The target is a MarR family transcriptional regulator from the Terrabacteria group.

Target sequence: MDARVAEFITKHAQNLIGLDVALFFQANPQTFDTAEGLARRTHRDVDQVRLALERLAEGRVLDVFSRSEGRYQCYALARDPAAWDLLCSLSEAYVDDLDSRKQIVRLLMRRRREDGPNQPVTDGPDGSSN

Starting nanobody (VHH), numbered sequentially along the chain: QVQLVESGGGLVQAGGSLRLSCAASGYTGSIDAAGWFRQAPGKEREGVAAMRLDSDEALYADSVKGRFTISRDKGKNTVYLQMDSLKPEDTATYYCAAYLIRGGYAEIDHWGQGTQVTVSS

Folding the sequences together gives this model.
């Protein structure tokens, strides 16, 4: 699996909702919409979609079109061709390559354990003090 | 400072067409994108379409994709929204907006006064 895809999964997608939003933009590259609109299209929780959109914007995958006061933010695919290239690599890894898809799922499940209330286990990248 | 004026709204039957214009005046030298938003009575304002002005890349909300086309005339500092196959659900006040996009920041957000579009069944 491409190292850029692995880094993207761990830092910017972080969960299945983030992956769904990223793949939605890959399939619909002319999208211009709010978190509410994207939540309806992906059938996901709007607060989680909003968090995912913000992380994708921090990762420079999306551009943010905001209004005064920060309300009614719209998101679109970033101008930098590297954003499109990354989304295409992600789609290939997740859809077309079974071994890469398994690695992606493993990374997302590991990320989920590290973020959630859980175990007393602490260790390097997969452990934490409880 | 930038001033935006929308025009071209009106009353039209379902299935009909309208063309909205957004004329910009004043200082426009650093605007990176222009777009359209709309607000129906009792609803939140929503994005409709936007265009990146350096590339003419067009962006659309899912609800209007395939029916609306954004375009521009560089010589007149004017952005257009061609609205085809209009539905009663498209009834709203339509607003033009202009953006500066720098490193993930939205730095300027200018609005026009709005133009009313009413689609009757």
């Amino acid at each position: 699996m491409d190292a850029r895809v692995a880094e993207f999964i761990t830092k910017h997608a972080q969960n299945l909702i983030g992956l769904d939003v990223a793949l939605f933009f890959q399939a619909n590259p002319q999208t211009f919409d709010t978190a509410e609109g994207l939540a309806r299209r992906t059938h996901r929780d709007v607060d989680q979609v909003r968090l995912a959109l913000e992380r994708l914007a921090e990762g420079r995958v999306l551009d943010v079109f905001s209004r005064s006061e920060g309300r009614y933010q719209c998101y679109a695919l970033a101008r930098d061709p590297a954003a499109w290239d990354l989304l295409c690599s992600l789609s290939e890894a997740y859809v077309d390559d079974l071994d890469s898809r398994k690695q992606i799922v493993r990374l997302l499940m590991r990320r989920r354990r590290e973020d959630g209330p859980n175990q007393p286990v602490t260790d390097g990248p997969d452990g934490s003090s409880n | 400072q930038v001033q935006l004026v929308e025009s071209g709204g009106g009353l039209v039957q379902a299935g009909g067409s309208l063309r909205l214009s957004c004329a910009a005046s004043g200082y426009t030298g650093s605007i990176d994108a222009a777009g359209w938003f709309r607000q129906a009575p009792g609803k939140e304002r929503e994005g409709v379409a936007a265009m990146r002005l350096d590339s003419d890349e067009a962006l659309y909300a899912d609800s209007v994709k395939g029916r609306f086309t954004i375009s521009r005339d560089k010589g007149k500092n004017t952005v257009y929204l061609q609205m085809d196959s209009l539905k009663p659900e498209d009834t709203a006040t339509y607003y033009c907006a202009a953006y500066l996009i720098r490193g993930g920041y939205a730095e300027i957000d200018h609005w026009g006064q709005g133009t009313q579009v009413t689609v009757s069944s």

All structures and binding effects described here are computed, not measured.

## Round 1: Positions 52 and 99

The binder takes two substitutions, R to L at position 52 in CDR2 and Y to W at position 99 in CDR3, and comes out behind the starting design in the prediction. In the starting binder, R52 forms a salt bridge with target D63, lies against target F65 and R79, and hydrogen-bonds to the backbone of target L77. Binder Y99 also rests on F65.

The variant cannot be placed reliably on the target, so its contacts are unknown. Leucine can supply neither the salt bridge nor the side-chain hydrogen bond, but the bulkier tryptophan may share the blame. The starting design remains the incumbent.

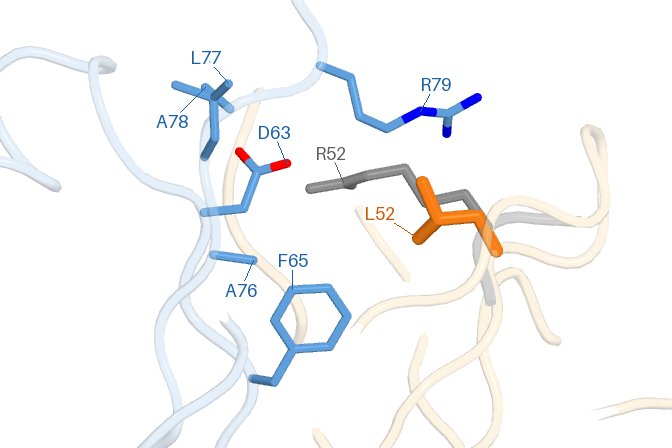
R to L at binder position 52 near target D63, F65, L77 and R79, with the old side chain gray, the new one orange and target residues blue. The close-ups each come from a single predicted structure, whose polar contacts are dashed; the text counts only contacts that most of the models share.

## Round 2: Position 109

D to E at position 109, in CDR3, is predicted to be neutral. Binder D109 only grazes target R67 and S68, and E109 makes no consistent contact. Lengthening a peripheral side chain while keeping its charge appears to matter little, and the incumbent keeps D109.

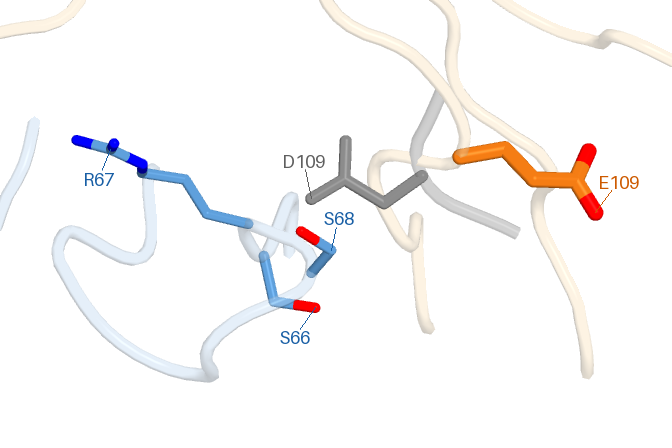
D to E at binder position 109, with target S66, R67 and S68.

## Round 3: Position 50

A to V at position 50, in CDR2, gives a poorer predicted binder. Binder A50 sits against target F32, and valine reaches both F32 and target F65. Elsewhere, however, binder A58 loses its backbone hydrogen bond to target Q30, and binder R45 comes close to the like charge of target R67.

The branched side chain may nudge the surfaces out of register, costing more than its added contact provides. A50 stays.

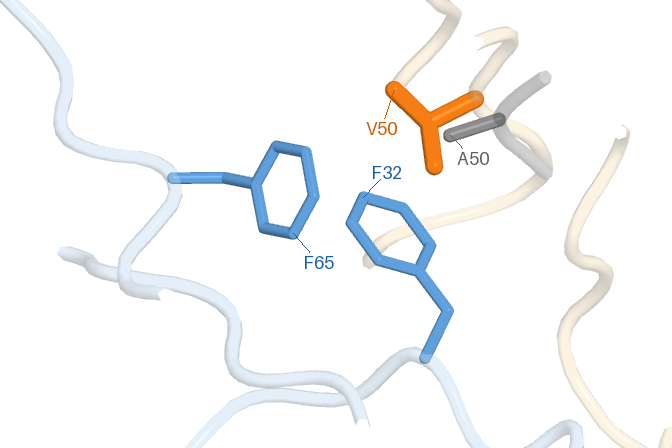
A to V at binder position 50, with target F32 and F65.

## Round 4: Position 99

With Y to I at position 99, the nanobody is predicted to bind more weakly. Binder Y99 leans on target F65, whereas the isoleucine variant yields no dependable model of the complex. A flat tyrosine ring plausibly fits this spot better than a short, branched side chain, so hydrophobicity alone seems insufficient. The incumbent is unchanged.

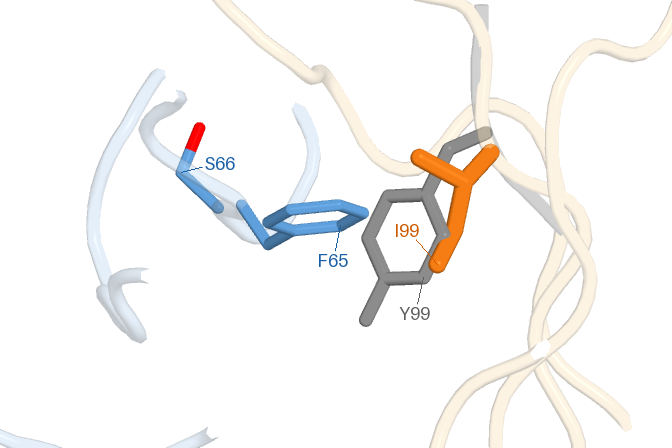
Y to I at binder position 99, with target F65 and S66.

## Round 5: Position 52

R to T at position 52 is predicted to be strongly deleterious. No trustworthy binding geometry emerges, but threonine is uncharged and probably too short to reproduce the links from binder R52 to target D63, F65, L77 and R79. Unlike round 1, this round isolates position 52 and shows how heavily the prediction depends on it. The incumbent retains its arginine.

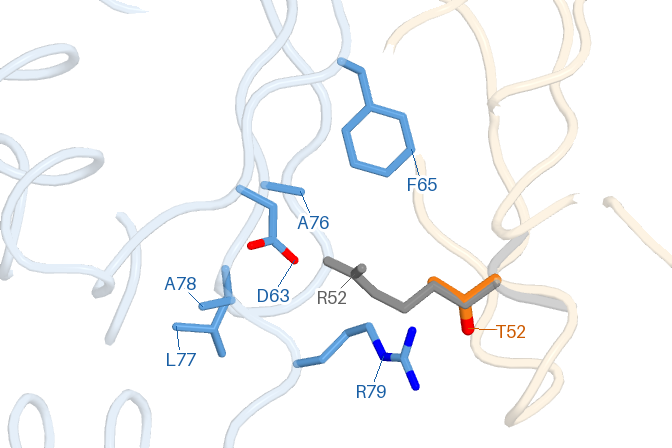
R to T at binder position 52, with the variant overlaid on the earlier design's pose near target D63, F65, L77 and R79.

## Round 6: Position 104

G to N at position 104, in CDR3, comes out ahead in the prediction. Neither residue holds a consistent target contact in this comparison. Next door, binder Y105 gains a contact with target V64, while binder R45 moves near the like-charged target R67.

Asparagine is less flexible than glycine and may favor a useful loop shape, although its own contacts do not explain the gain here. The N104 design becomes the incumbent.

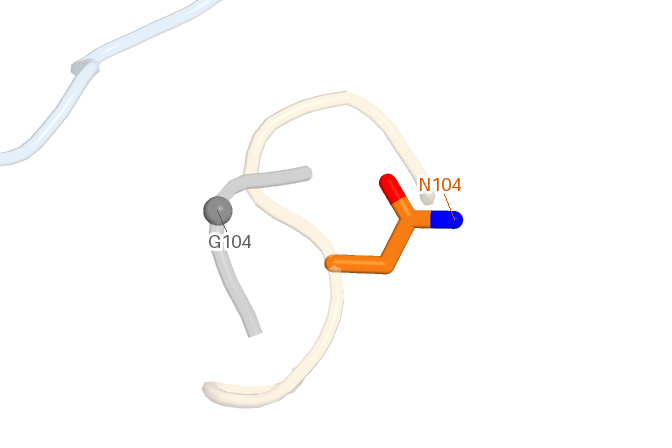
G to N at binder position 104, with the old binder overlaid on the new pose and no target residue near enough to draw.

## Round 7: Positions 105 and 106

The CDR3 pair Y to K at position 105 and A to P at position 106 is computed to be unfavorable. Binder Y105 had rested against target V64, and binder A106 had brushed target S66. Neither replacement keeps a regular contact, although binder Y99 newly reaches target R67.

Losing the V64 contact may hurt. So may proline, which restricts the backbone and lacks an amide hydrogen to donate. The effects cannot be separated, and both substitutions are dropped.

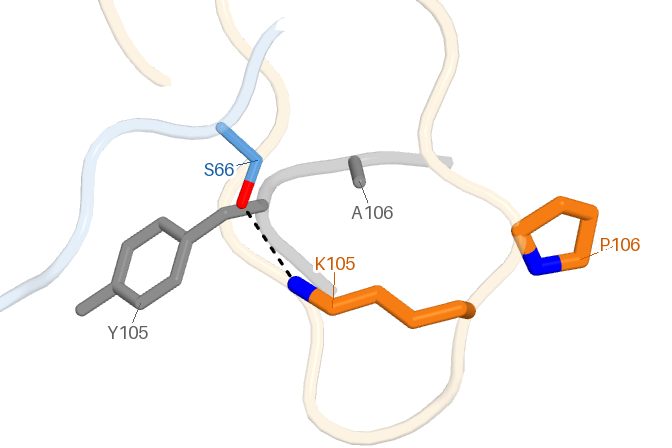
Y to K at binder position 105 and A to P at position 106 near target S66, with the old binder overlaid on the new pose.

## Round 8: Positions 105 and 109

Combining Y to R at position 105 with D to S at position 109 produces a better predicted binder. Binder R105 preserves the tyrosine's contact with target V64 and adds a hydrogen bond to target S66. Binder position 109 has no persistent contact before or after.

Arginine can lay its long stem against a nonpolar residue while its tip donates hydrogen bonds. That offers a possible explanation, but an indirect contribution from serine cannot be excluded. Both substitutions join N104 in the incumbent.

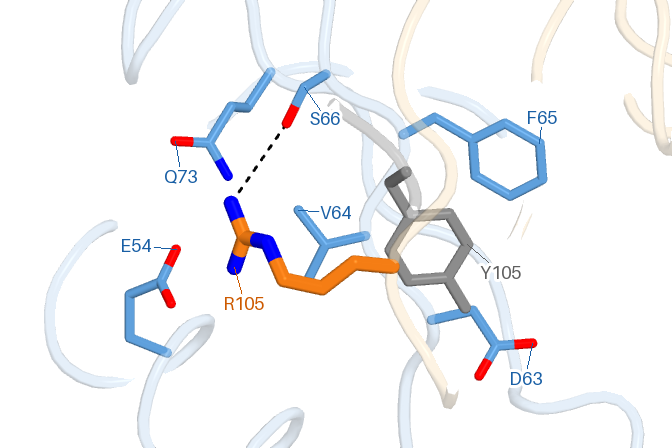
Y to R at binder position 105, with target E54, V64, S66 and Q73 among the residues drawn.

## Round 9: Positions 54 and 99

D to G at position 54, in CDR2, together with Y to R at position 99, is predicted to be deleterious. Glycine removes the salt bridge from binder D54 to target R79. Binder R99 still touches target F65, and adds a salt bridge to target D63 and a hydrogen bond to the backbone of target V64.

Binder N104, which does engage the target in the current incumbent's model, loses its hydrogen bonds to the backbones of target A57 and L62 and its contact with target R60. The losses apparently outweigh the attractive new contacts at position 99, and the incumbent stands.

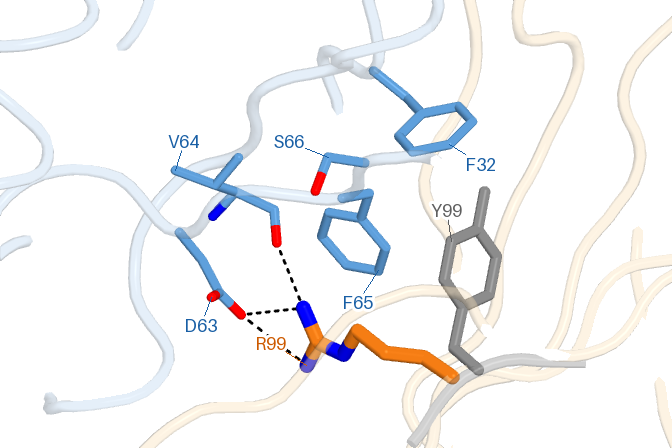
Y to R at binder position 99, with target F32, D63, V64, F65 and S66.

## Round 10: Position 104

N to D at position 104 comes out behind in the prediction. Binder N104 hydrogen-bonds to the backbones of target A57 and L62, nestles against target R60 and D63, and pairs backbone to backbone with target V64. D104 only skims this site, and a new contact between binder W111 and target Y72 does not compensate.

The two side chains are similar in shape, but only asparagine can donate hydrogen bonds to backbone carbonyls. Aspartate's negative charge may also be unwelcome near target D63. N104 is kept.

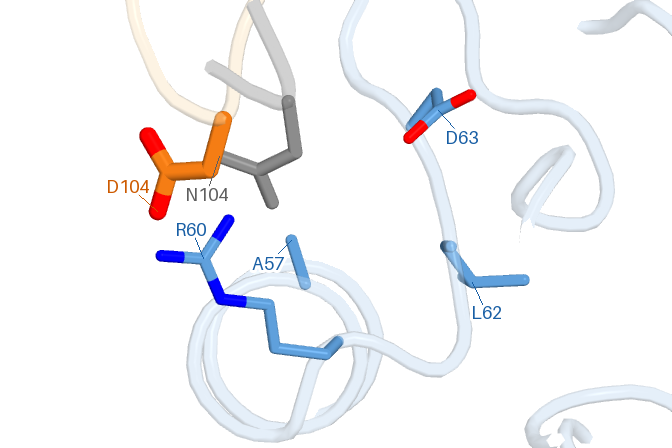
N to D at binder position 104, with target A57, R60, L62 and D63.

## Round 11: Positions 99 and 104

A variant with Y to F at position 99 and N to G at position 104 is predicted to bind more weakly. Binder F99 maintains the contact with target F65. Binder G104 keeps the backbone pairing with target V64 but gives up the asparagine's other interactions. Elsewhere, binder R105 gains a salt bridge with target E54, and binder W111 meets target Y72.

The contacts point toward the missing asparagine side chain, though the tyrosine hydroxyl may matter too. Neither substitution is carried forward.

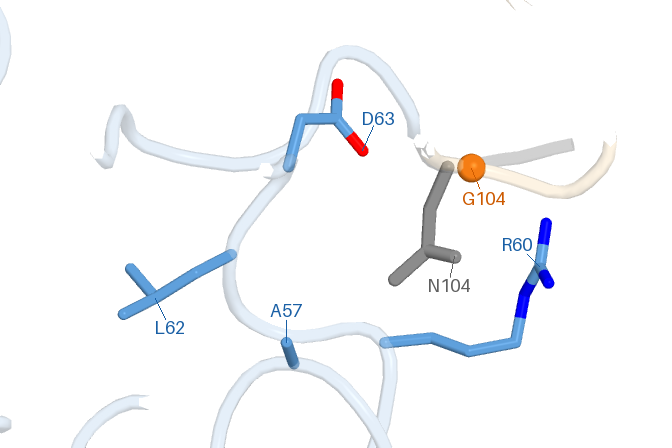
N to G at binder position 104, with target A57, R60, L62 and D63.

## Round 12: Position 101

I to F at position 101, in CDR3, is computed to be favorable. Binder I101 touches target F65 in the starting model but has no consistent contact in the incumbent. F101 lies against both target D63 and F65. Binder R105 also gains a salt bridge with target E54, while binder A106 loses its contact with F65.

The longer, flat side chain probably reaches a surface that isoleucine covers poorly. F101 enters the incumbent.

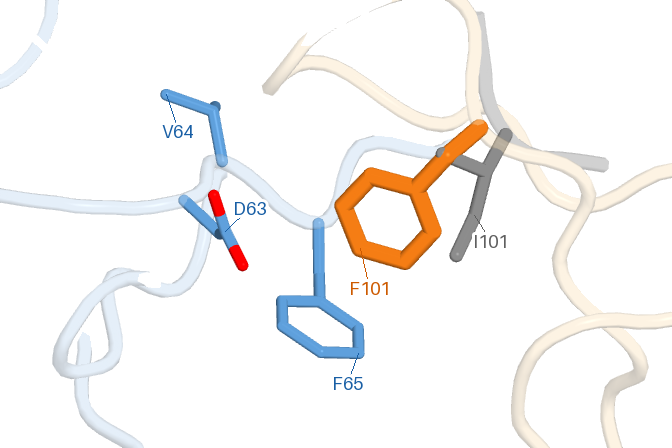
I to F at binder position 101, with target D63, V64 and F65.

## Round 13: Positions 103 and 104

G to K at position 103 and N to Y at position 104, both in CDR3, make a poorer predicted binder. Binder position 103 has only glancing contact with target R60 either way. Binder Y104 spreads across target A57, E58, R60 and V64 and keeps the backbone pairing with V64, but lacks the hydrogen bonds to target A57 and L62.

Binder E44 gains a salt bridge with target R71, and binder R105 a hydrogen bond to target Q73. These gains may not repay the lost asparagine bonds, or the loop may need glycine's flexibility at position 103. The incumbent stays.

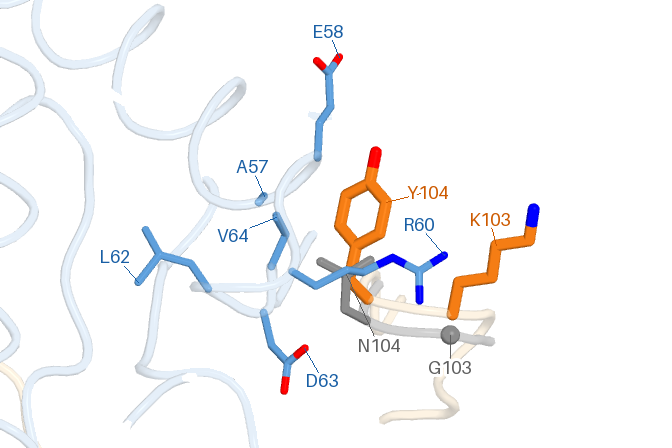
G to K at binder position 103 and N to Y at position 104, with target A57, E58, R60, L62, D63 and V64.

## Round 14: Positions 101 and 106

With F to R at position 101 and A to S at position 106, the design comes out far behind in the prediction. Binder R101 abandons the ring's contacts with target D63 and F65 and puts a positive charge near target R79. Binder S106 keeps alanine's backbone hydrogen bonds with target V64 and S66 and also touches F65.

The changes extend further. Binder D32 gains a salt bridge with target R79, but binder A61 loses its backbone pairing with target F32, and binder N104 lets go of target L62 and D63. Trading aromatic contact for charge repulsion is a plausible cause, although position 101 is not isolated here. Both substitutions are discarded.

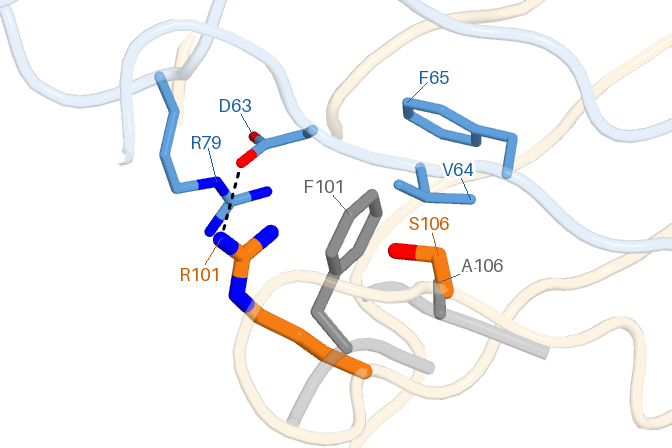
F to R at binder position 101 and A to S at position 106, with target D63, V64, F65 and R79.

## Round 15: Position 104

N to G at position 104, now on its own, leaves a design predicted to bind much more weakly. The network linking binder N104 to target A57, R60, L62, D63 and V64 shrinks to a faint touch on D63. New contacts from binder A106 to target F65 and from binder I108 to target S66 do not make up for it.

This single substitution supports the inference that asparagine's side chain anchors CDR3. The incumbent keeps N104.

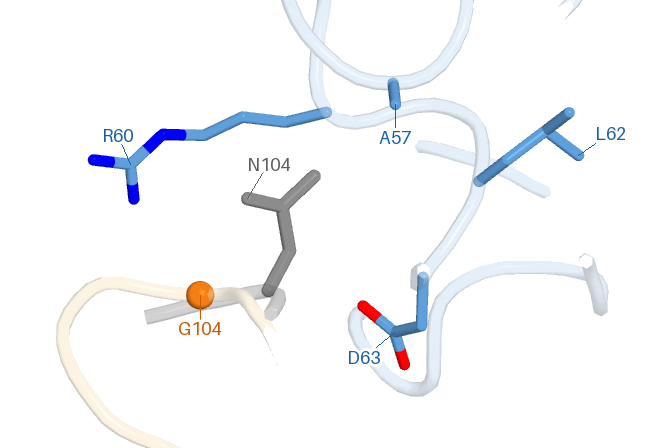
N to G at binder position 104, shown beside target A57, R60, L62 and D63.

## Round 16: Positions 29 and 57

G to S at position 29, in CDR1, and E to V at position 57, in CDR2, are together predicted to be beneficial. Neither binder position contacts the target consistently, before or after. Elsewhere, binder R45 exchanges its like-charge approach to target R67 for a backbone hydrogen bond with that residue, and binder Y60 settles against target Q30.

A small adjustment of the pose may be responsible, but direct contacts do not explain the gain, and neither substitution can be credited alone. Both are carried forward.

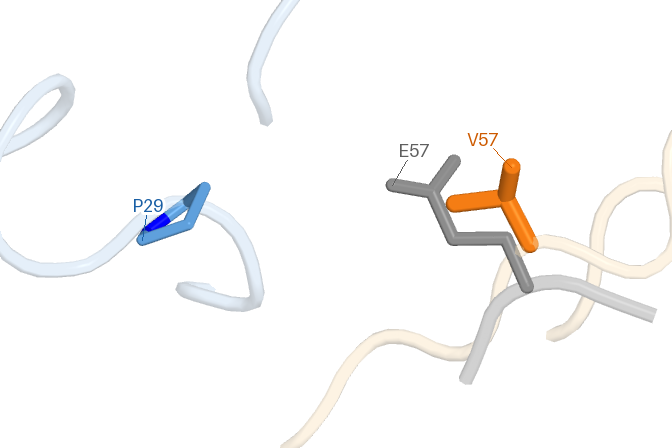
E to V at binder position 57, with target P29.

## The final design and what the target favors

The round 16 incumbent is the best design overall and is predicted to bind far more tightly than the starting nanobody. Its new residues are S29, V57, F101, N104, R105 and S109, and its interface is modelled with confidence.

Final sequence: QVQLVESGGGLVQAGGSLRLSCAASGYTSSIDAAGWFRQAPGKEREGVAAMRLDSDVALYADSVKGRFTISRDKGKNTVYLQMDSLKPEDTATYYCAAYLFRGNRAEISHWGQGTQVTVSS

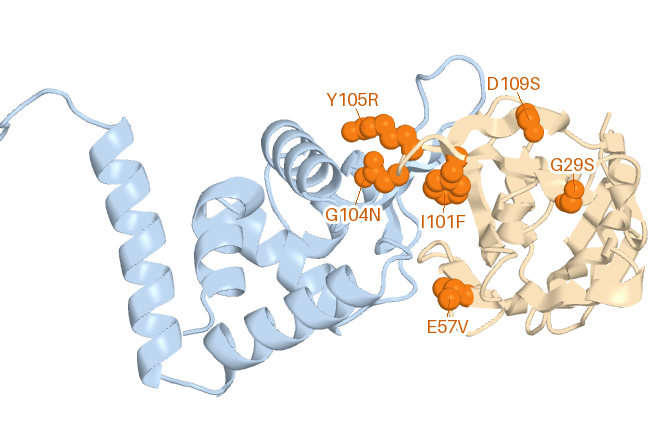
The whole final complex, with the target pale blue, the binder pale orange and side chains that differ from the start as orange spheres.

The predictions favor a binder that grips the target strand from L62 to S66 with both side chains and backbone. Around target F65, they prefer aromatic rings, with tyrosine at binder position 99 and phenylalanine at 101. At binder position 52 they favor arginine, which reaches both target D63 and the backbone of target L77. At 104 they favor asparagine, whose compact, neutral amide can bond to the backbones of target A57 and L62. Backbone hydrogen bonds from binder N104, A106 and I108 to target V64 and S66 complete this grip.

Around that core, the favored design keeps a small binder A50 against target F32, a nonpolar binder L59 across target F32 and F65, and the backbone of binder Y60 paired with target Q30 and F32. The acidic binder residues D54 and D62 meet target R79 and R41, respectively. Binder R105 covers target V64, though its benefit is seen only together with S109.

The predictions disfavor shortening and neutralizing binder R52, enlarging position 50 to valine, placing isoleucine at 99, and replacing N104 with glycine or aspartate. Arginine at 101, tyrosine at 104 and proline at 106 also warrant caution, on the weaker evidence of paired substitutions. Overall, they favor preserving the hydrogen bonds to the target's backbone over adding contacts at their expense.